The target is a bacterial nuclear transport factor 2 family protein.

Target sequence: MSMNLPESIANYLRSKSADAPSDSSASFTPDAVVIDKGEDAQYEGRDAIRQWMTGQVAGYSVKTEVTGVVEQGEETVVTALVSGDFPGSPAEFQYRFTLRDSLIFRLVIEFVAFR

Starting minibinder sequence: SIDAEVKAVLADPDNVPPERFADVALRAKAAIPLVDARIAELDAEVKRLKAEGAPQEEMNRVFLELKYNMGFSRRLKLLYSHYLERINA

All structures and binding effects described here are computed predictions, and none is an experimental measurement.

## Trial 1: Phe63

Mutating binder phenylalanine 63 to tryptophan leaves predicted binding essentially unchanged. Either ring lies against target Gly88, Ala91, Phe93, Phe111 and Phe114. Tryptophan adds a hydrogen bond to the Gly88 backbone, perhaps offset by lost packing at binder Lys50 and Lys67. The starting design remains the incumbent, the design to which each new mutation is applied.

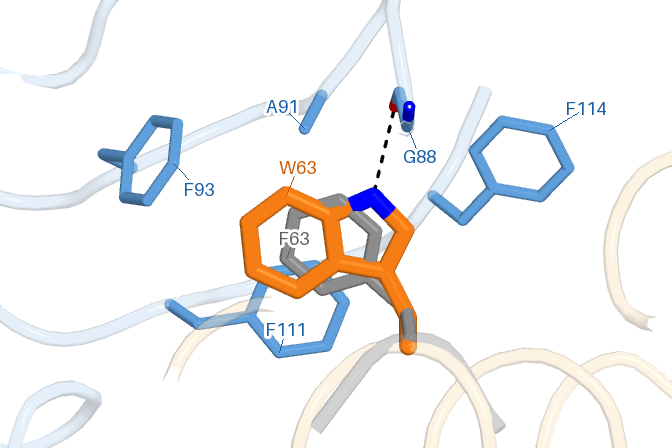
Phenylalanine 63 (gray) to tryptophan (orange), with target Gly88, Ala91, Phe93, Phe111 and Phe114 in blue. The close-ups each come from a single predicted structure, whose polar contacts are dashed; a bond that most other predictions lack is treated as absent in the text.

## Trial 2: Leu64

The calculation is indifferent to changing binder leucine 64 to isoleucine. Both isomers touch target Phe111, apparently offering its ring a similar nonpolar surface. Leucine stays.

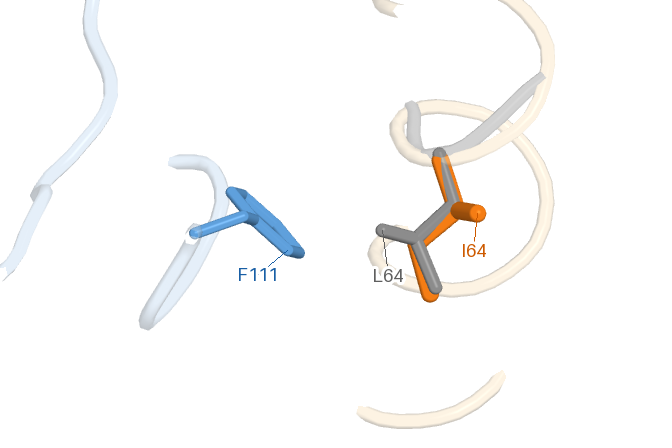
Leucine 64 to isoleucine, beside target Phe111.

## Trial 3: Tyr68

Binder tyrosine 68 to arginine is predicted to destabilize the complex greatly. Packing against target Asp40 gives way to a main-chain hydrogen bond with Gly38, and the new charge finds no salt bridge. Binder Leu64 also leaves target Phe111, while binder Lys67 and Arg75 lose salt bridges to target Asp36 and Glu39, respectively. The ring may help seat its neighbors.

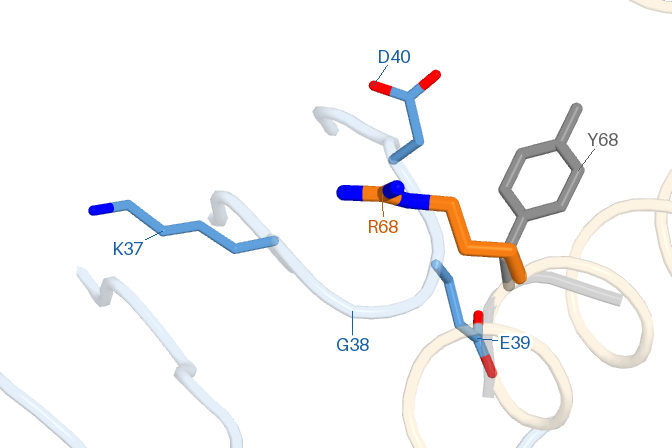
Tyrosine 68 to arginine, near target Gly38, Glu39 and Asp40.

## Trial 4: Arg75

With binder arginine 75 to histidine, predicted binding is improved, and this variant becomes the incumbent. Arginine pairs with target Glu39, bonds to its backbone and touches Ala41; histidine instead hydrogen-bonds to target Tyr43. Binder Lys7 trades its salt bridge with target Asp40 for a bond to the Glu39 backbone. These exchanges do not clearly explain the gain.

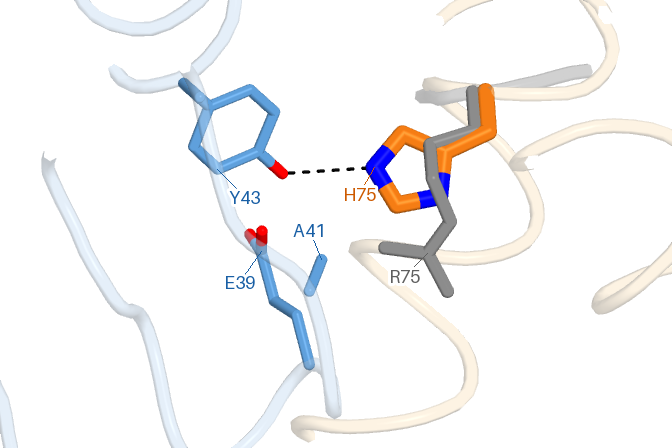
Arginine 75 to histidine, with target Glu39, Ala41 and Tyr43.

## Trial 5: Met70

The calculation strongly disfavors binder methionine 70 to asparagine. Methionine rests on Pro87 in a target loop, a nonpolar contact that a short amide would probably make poorly. The mutant cannot be placed reliably on the target, so its contacts are unknown.

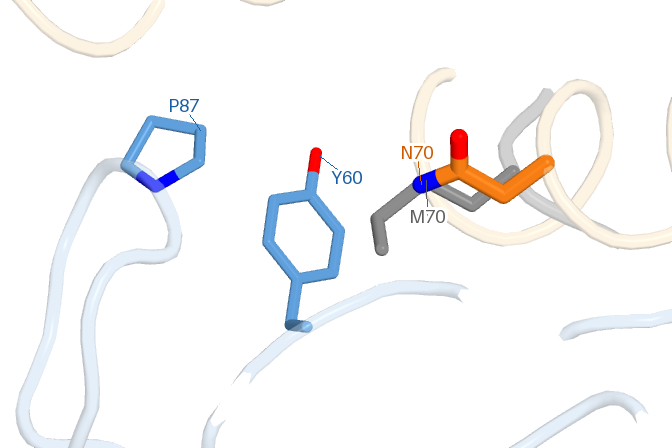
Methionine 70 to asparagine, with target Tyr60 and Pro87.

## Trial 6: Asn60

Predicted binding is sharply reduced by binder asparagine 60 to glutamate. Contact with target Phe111 survives, but the hydrogen bond to the Phe114 backbone does not. The binder shifts, and its Lys7 releases the backbone of target Glu39 and Asp40. The penalty may reflect this rearrangement more than the charge itself.

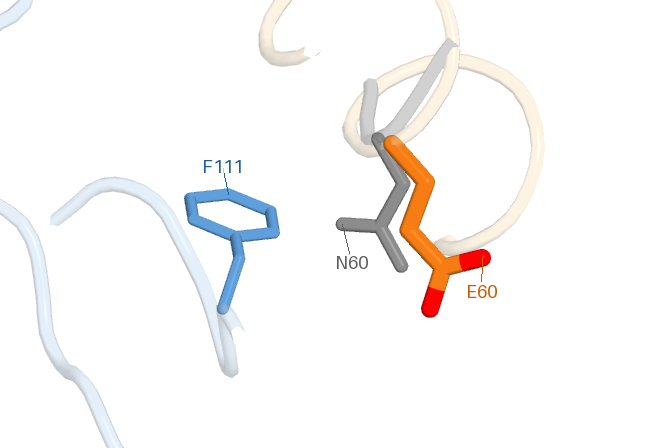
Asparagine 60 to glutamate near target Phe111, with the old binder superimposed on the new pose.

## Trial 7: Leu64

Shortening binder leucine 64 to alanine is heavily disfavored by the calculation. Leucine reaches target Phe111, whereas the methyl group makes no lasting contact. The binder moves, and its Lys7 and Lys50 lose hydrogen bonds to the target backbone, suggesting that leucine helps fix the pose.

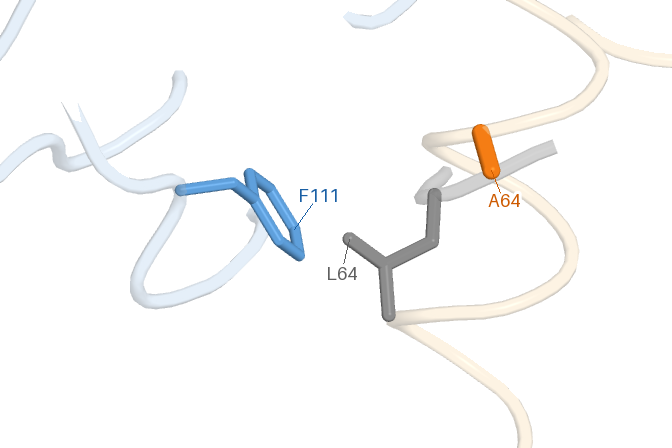
Leucine 64 to alanine, beside target Phe111.

## Trial 8: Met59

Binder methionine 59 to arginine greatly reduces predicted binding. Both side chains touch target Phe114, so that contact alone offers no explanation. The cost may lie in a shifted pose, in which binder Ile39 leaves target Pro87 and binder Asp43 loses its bond to the target Gly88 backbone.

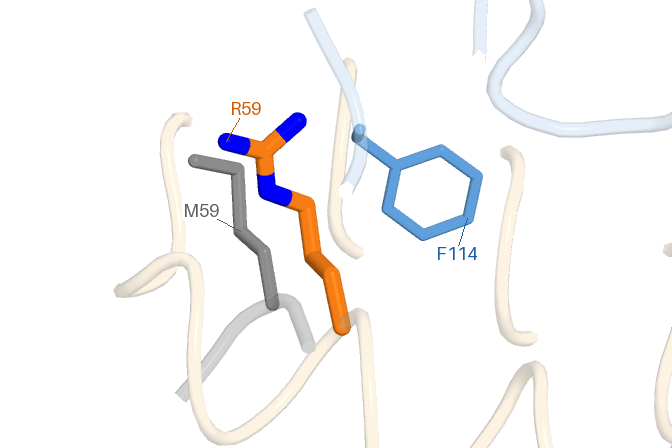
Methionine 59 to arginine, beside target Phe114.

## Trial 9: Leu64

Enlarging binder leucine 64 to phenylalanine is predicted to destabilize the complex. The ring settles on target Gly38 instead of Phe111, and the binder shifts, again losing backbone bonds made by its Lys7 and Lys50. Together with isoleucine and alanine, this suggests a site sized for a medium aliphatic side chain.

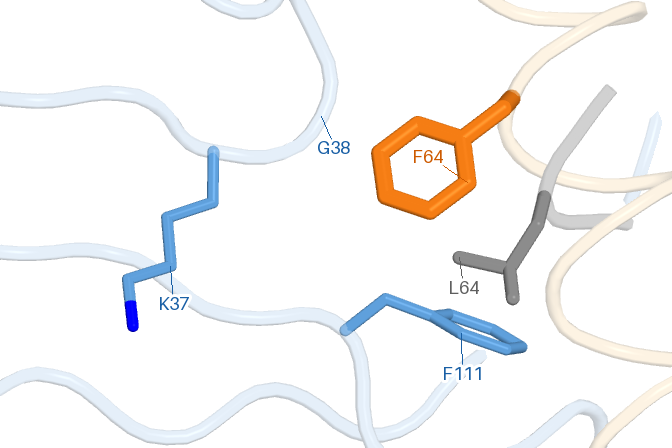
Leucine 64 to phenylalanine, with target Lys37, Gly38 and Phe111.

## Trial 10: Phe63

Predicted binding is reduced on changing binder phenylalanine 63 to tyrosine. The ring keeps target Phe93, Phe111 and Phe114 but loses Gly88 and Ala91. Since the larger tryptophan is tolerated, a poorly placed hydroxyl is a likelier cause than overall bulk.

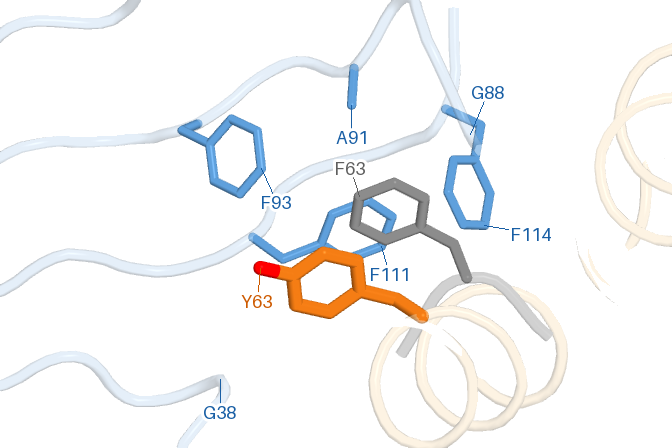
Phenylalanine 63 to tyrosine, among target Gly88, Ala91, Phe93, Phe111 and Phe114.

## Trial 11: Met70

Binder methionine 70 to alanine is predicted to destabilize the complex severely. Alanine loses target Pro87 and finds no stable replacement. Binder Ile39 also leaves that proline, although binder Val46 moves onto it. As with asparagine, the side chain seems to lack the nonpolar reach this loop needs.

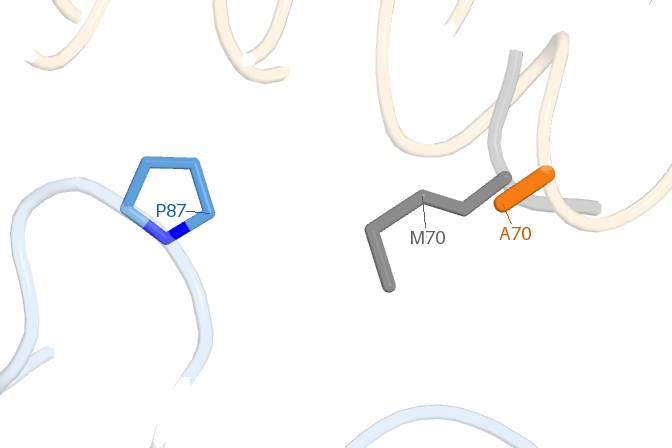
Methionine 70 to alanine, beside target Pro87.

## Trial 12: Arg74

Changing binder arginine 74 to methionine is strongly disfavored by the calculation. Arginine forms a salt bridge with target Glu39, hydrogen-bonds to Tyr43 and lies against Gly55. Methionine retains only the Gly55 contact, which points to the charged guanidinium group as the valuable part.

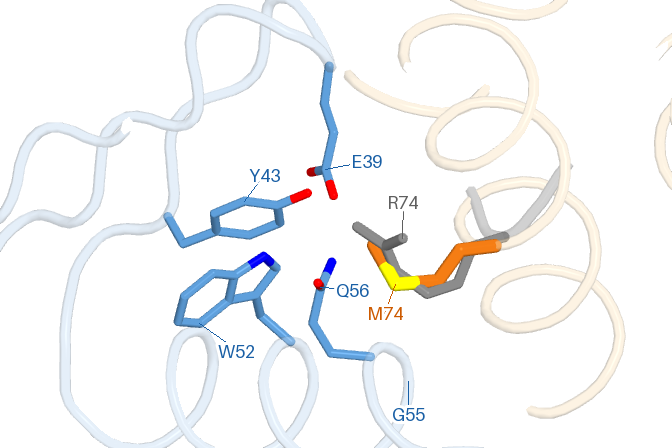
Arginine 74 to methionine, with target Glu39, Tyr43 and Gly55.

## Trial 13: Arg74

With binder arginine 74 to histidine, predicted binding is greatly reduced. Contacts with target Glu39, Tyr43 and Gly55 give way to packing against Ala58 as the pose moves. Histidine, shorter and mostly neutral, is probably unable to bridge the same partners.

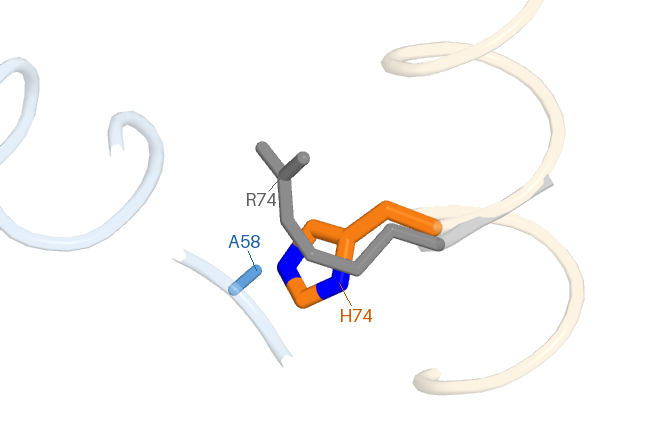
Arginine 74 to histidine near target Ala58, with the old binder superimposed on the new pose.

## Trial 14: Lys67

Binder lysine 67 to tyrosine is predicted to stabilize the complex, and it joins His75 in the incumbent. Lysine forms salt bridges with target Asp36 and Glu39 and touches Gly38 and Phe93. Tyrosine lies against all of these and hydrogen-bonds to target Asp36 and Gln56. A ring with a polar tip appears to suit this boundary between acidic and aromatic surfaces, perhaps because it costs less to remove from water than a charge does.

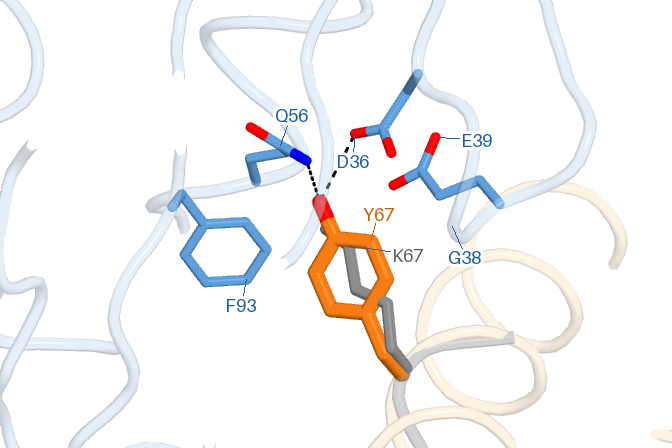
Lysine 67 to tyrosine, among target Asp36, Gly38, Glu39, Gln56 and Phe93.

## Trial 15: Val46

The calculation disfavors binder valine 46 to tyrosine. Valine touches target Phe114, while tyrosine turns to Gly88 and bonds to its backbone. Binder Asp43 loses its own bond there, binder Ile39 leaves target Pro87, and binder Lys50 loses its bond to target Arg115. The large ring seems to displace more than it adds.

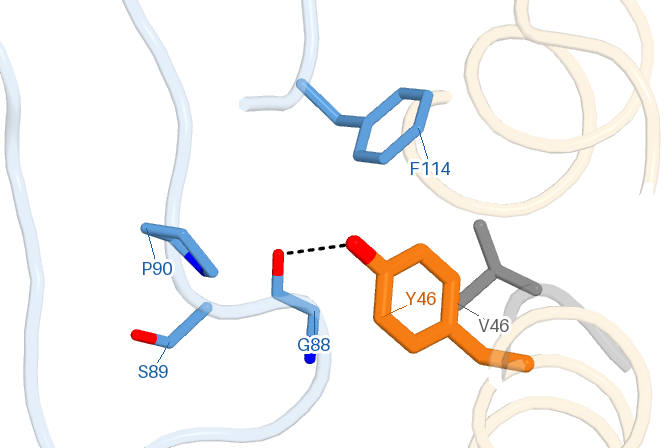
Valine 46 to tyrosine, with target Gly88, Pro90 and Phe114.

## Trial 16: Arg74

Binder arginine 74 to lysine reduces predicted binding. The salt bridge to target Glu39 and the contact with Gly55 persist, but the bond to Tyr43 and packing against target Gln56 disappear. Binder Tyr67 also loses its bond to that glutamine. Positive charge apparently supplies only part of what arginine offers.

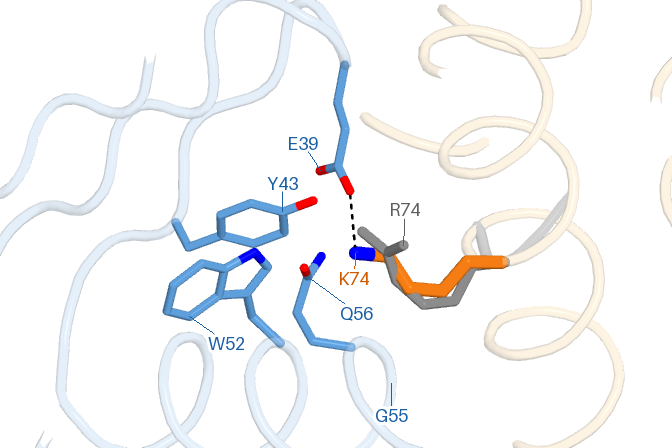
Arginine 74 to lysine, with target Glu39, Tyr43, Gly55 and Gln56.

## Trial 17: Asn60

Repeated on the Tyr67 incumbent, binder asparagine 60 to glutamate leaves predicted binding about unchanged. This time glutamate keeps the hydrogen bond to the target Phe114 backbone and touches Phe111, Ala113 and Phe114, while contacts around target Pro87 rearrange. The contrast with trial 6 suggests that tolerance depends on preserving that bond and the pose. Asparagine stays.

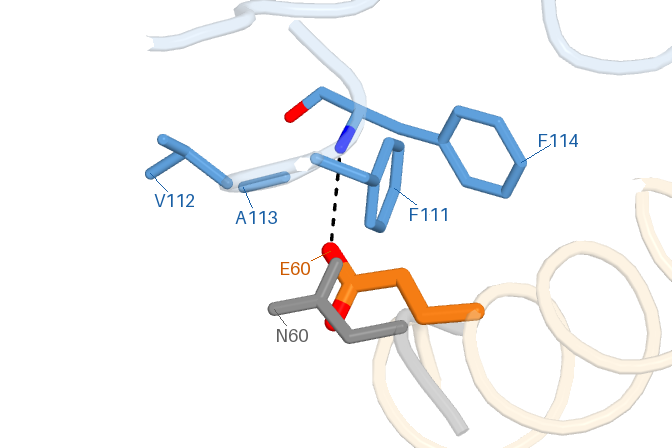
Asparagine 60 to glutamate, along target Phe111, Val112, Ala113 and Phe114.

## Trial 18: His75

Reverting binder histidine 75 to arginine is roughly neutral in the calculation. Arginine regains target Glu39 and Ala41 and, unlike in the starting design, also makes histidine's hydrogen bond to target Tyr43. That shared bond may explain why the residues now perform alike. The incumbent keeps histidine.

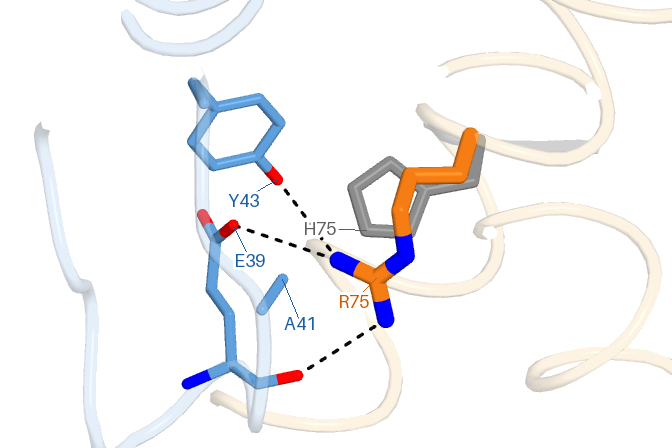
Histidine 75 to arginine, with target Glu39, Ala41 and Tyr43.

## The resulting design

The best design carries arginine 75 to histidine and lysine 67 to tyrosine. Its predicted binding is greatly improved over the start, and its interface is modelled with confidence.

Final sequence: SIDAEVKAVLADPDNVPPERFADVALRAKAAIPLVDARIAELDAEVKRLKAEGAPQEEMNRVFLELYYNMGFSRHLKLLYSHYLERINA

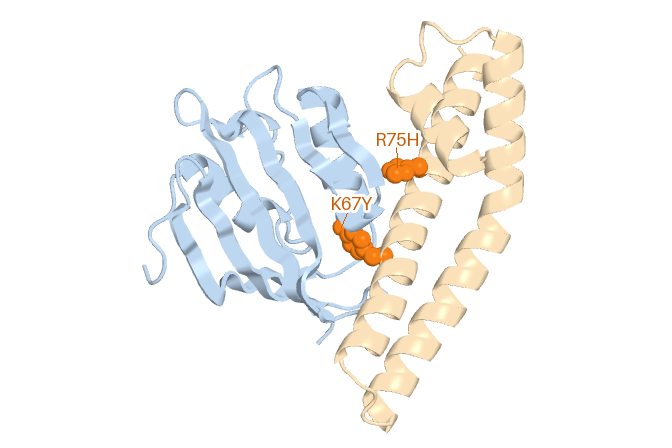
The final complex, with the target pale blue, the binder pale orange and the mutated side chains Tyr67 and His75 as orange spheres.

The predictions favor an interface carried mainly by the binder's third helix. Against the target's cluster of Phe93, Phe111 and Phe114, they prefer phenylalanine or tryptophan at binder position 63, leucine or isoleucine at 64, methionine at 59 and, from the second helix, compact valine at 46. Target Pro87 is best served by a long nonpolar side chain such as binder Met70.

On the target's polar surface, from Asp36 to Tyr43 and at Gln56, they favor binder tyrosines at 67 and 68, arginine at 74, and a residue at 75 that hydrogen-bonds to target Tyr43. Asparagine is the safer choice at binder position 60, where glutamate depends on context.

The calculations argue against shortening binder residues 64 or 70, placing tyrosine at 46 or 63 or phenylalanine at 64, replacing Arg74, and introducing arginine at 59 or 68. Even beside acidic target residues, packing and well-placed hydrogen bonds can serve predicted binding better than positive charge.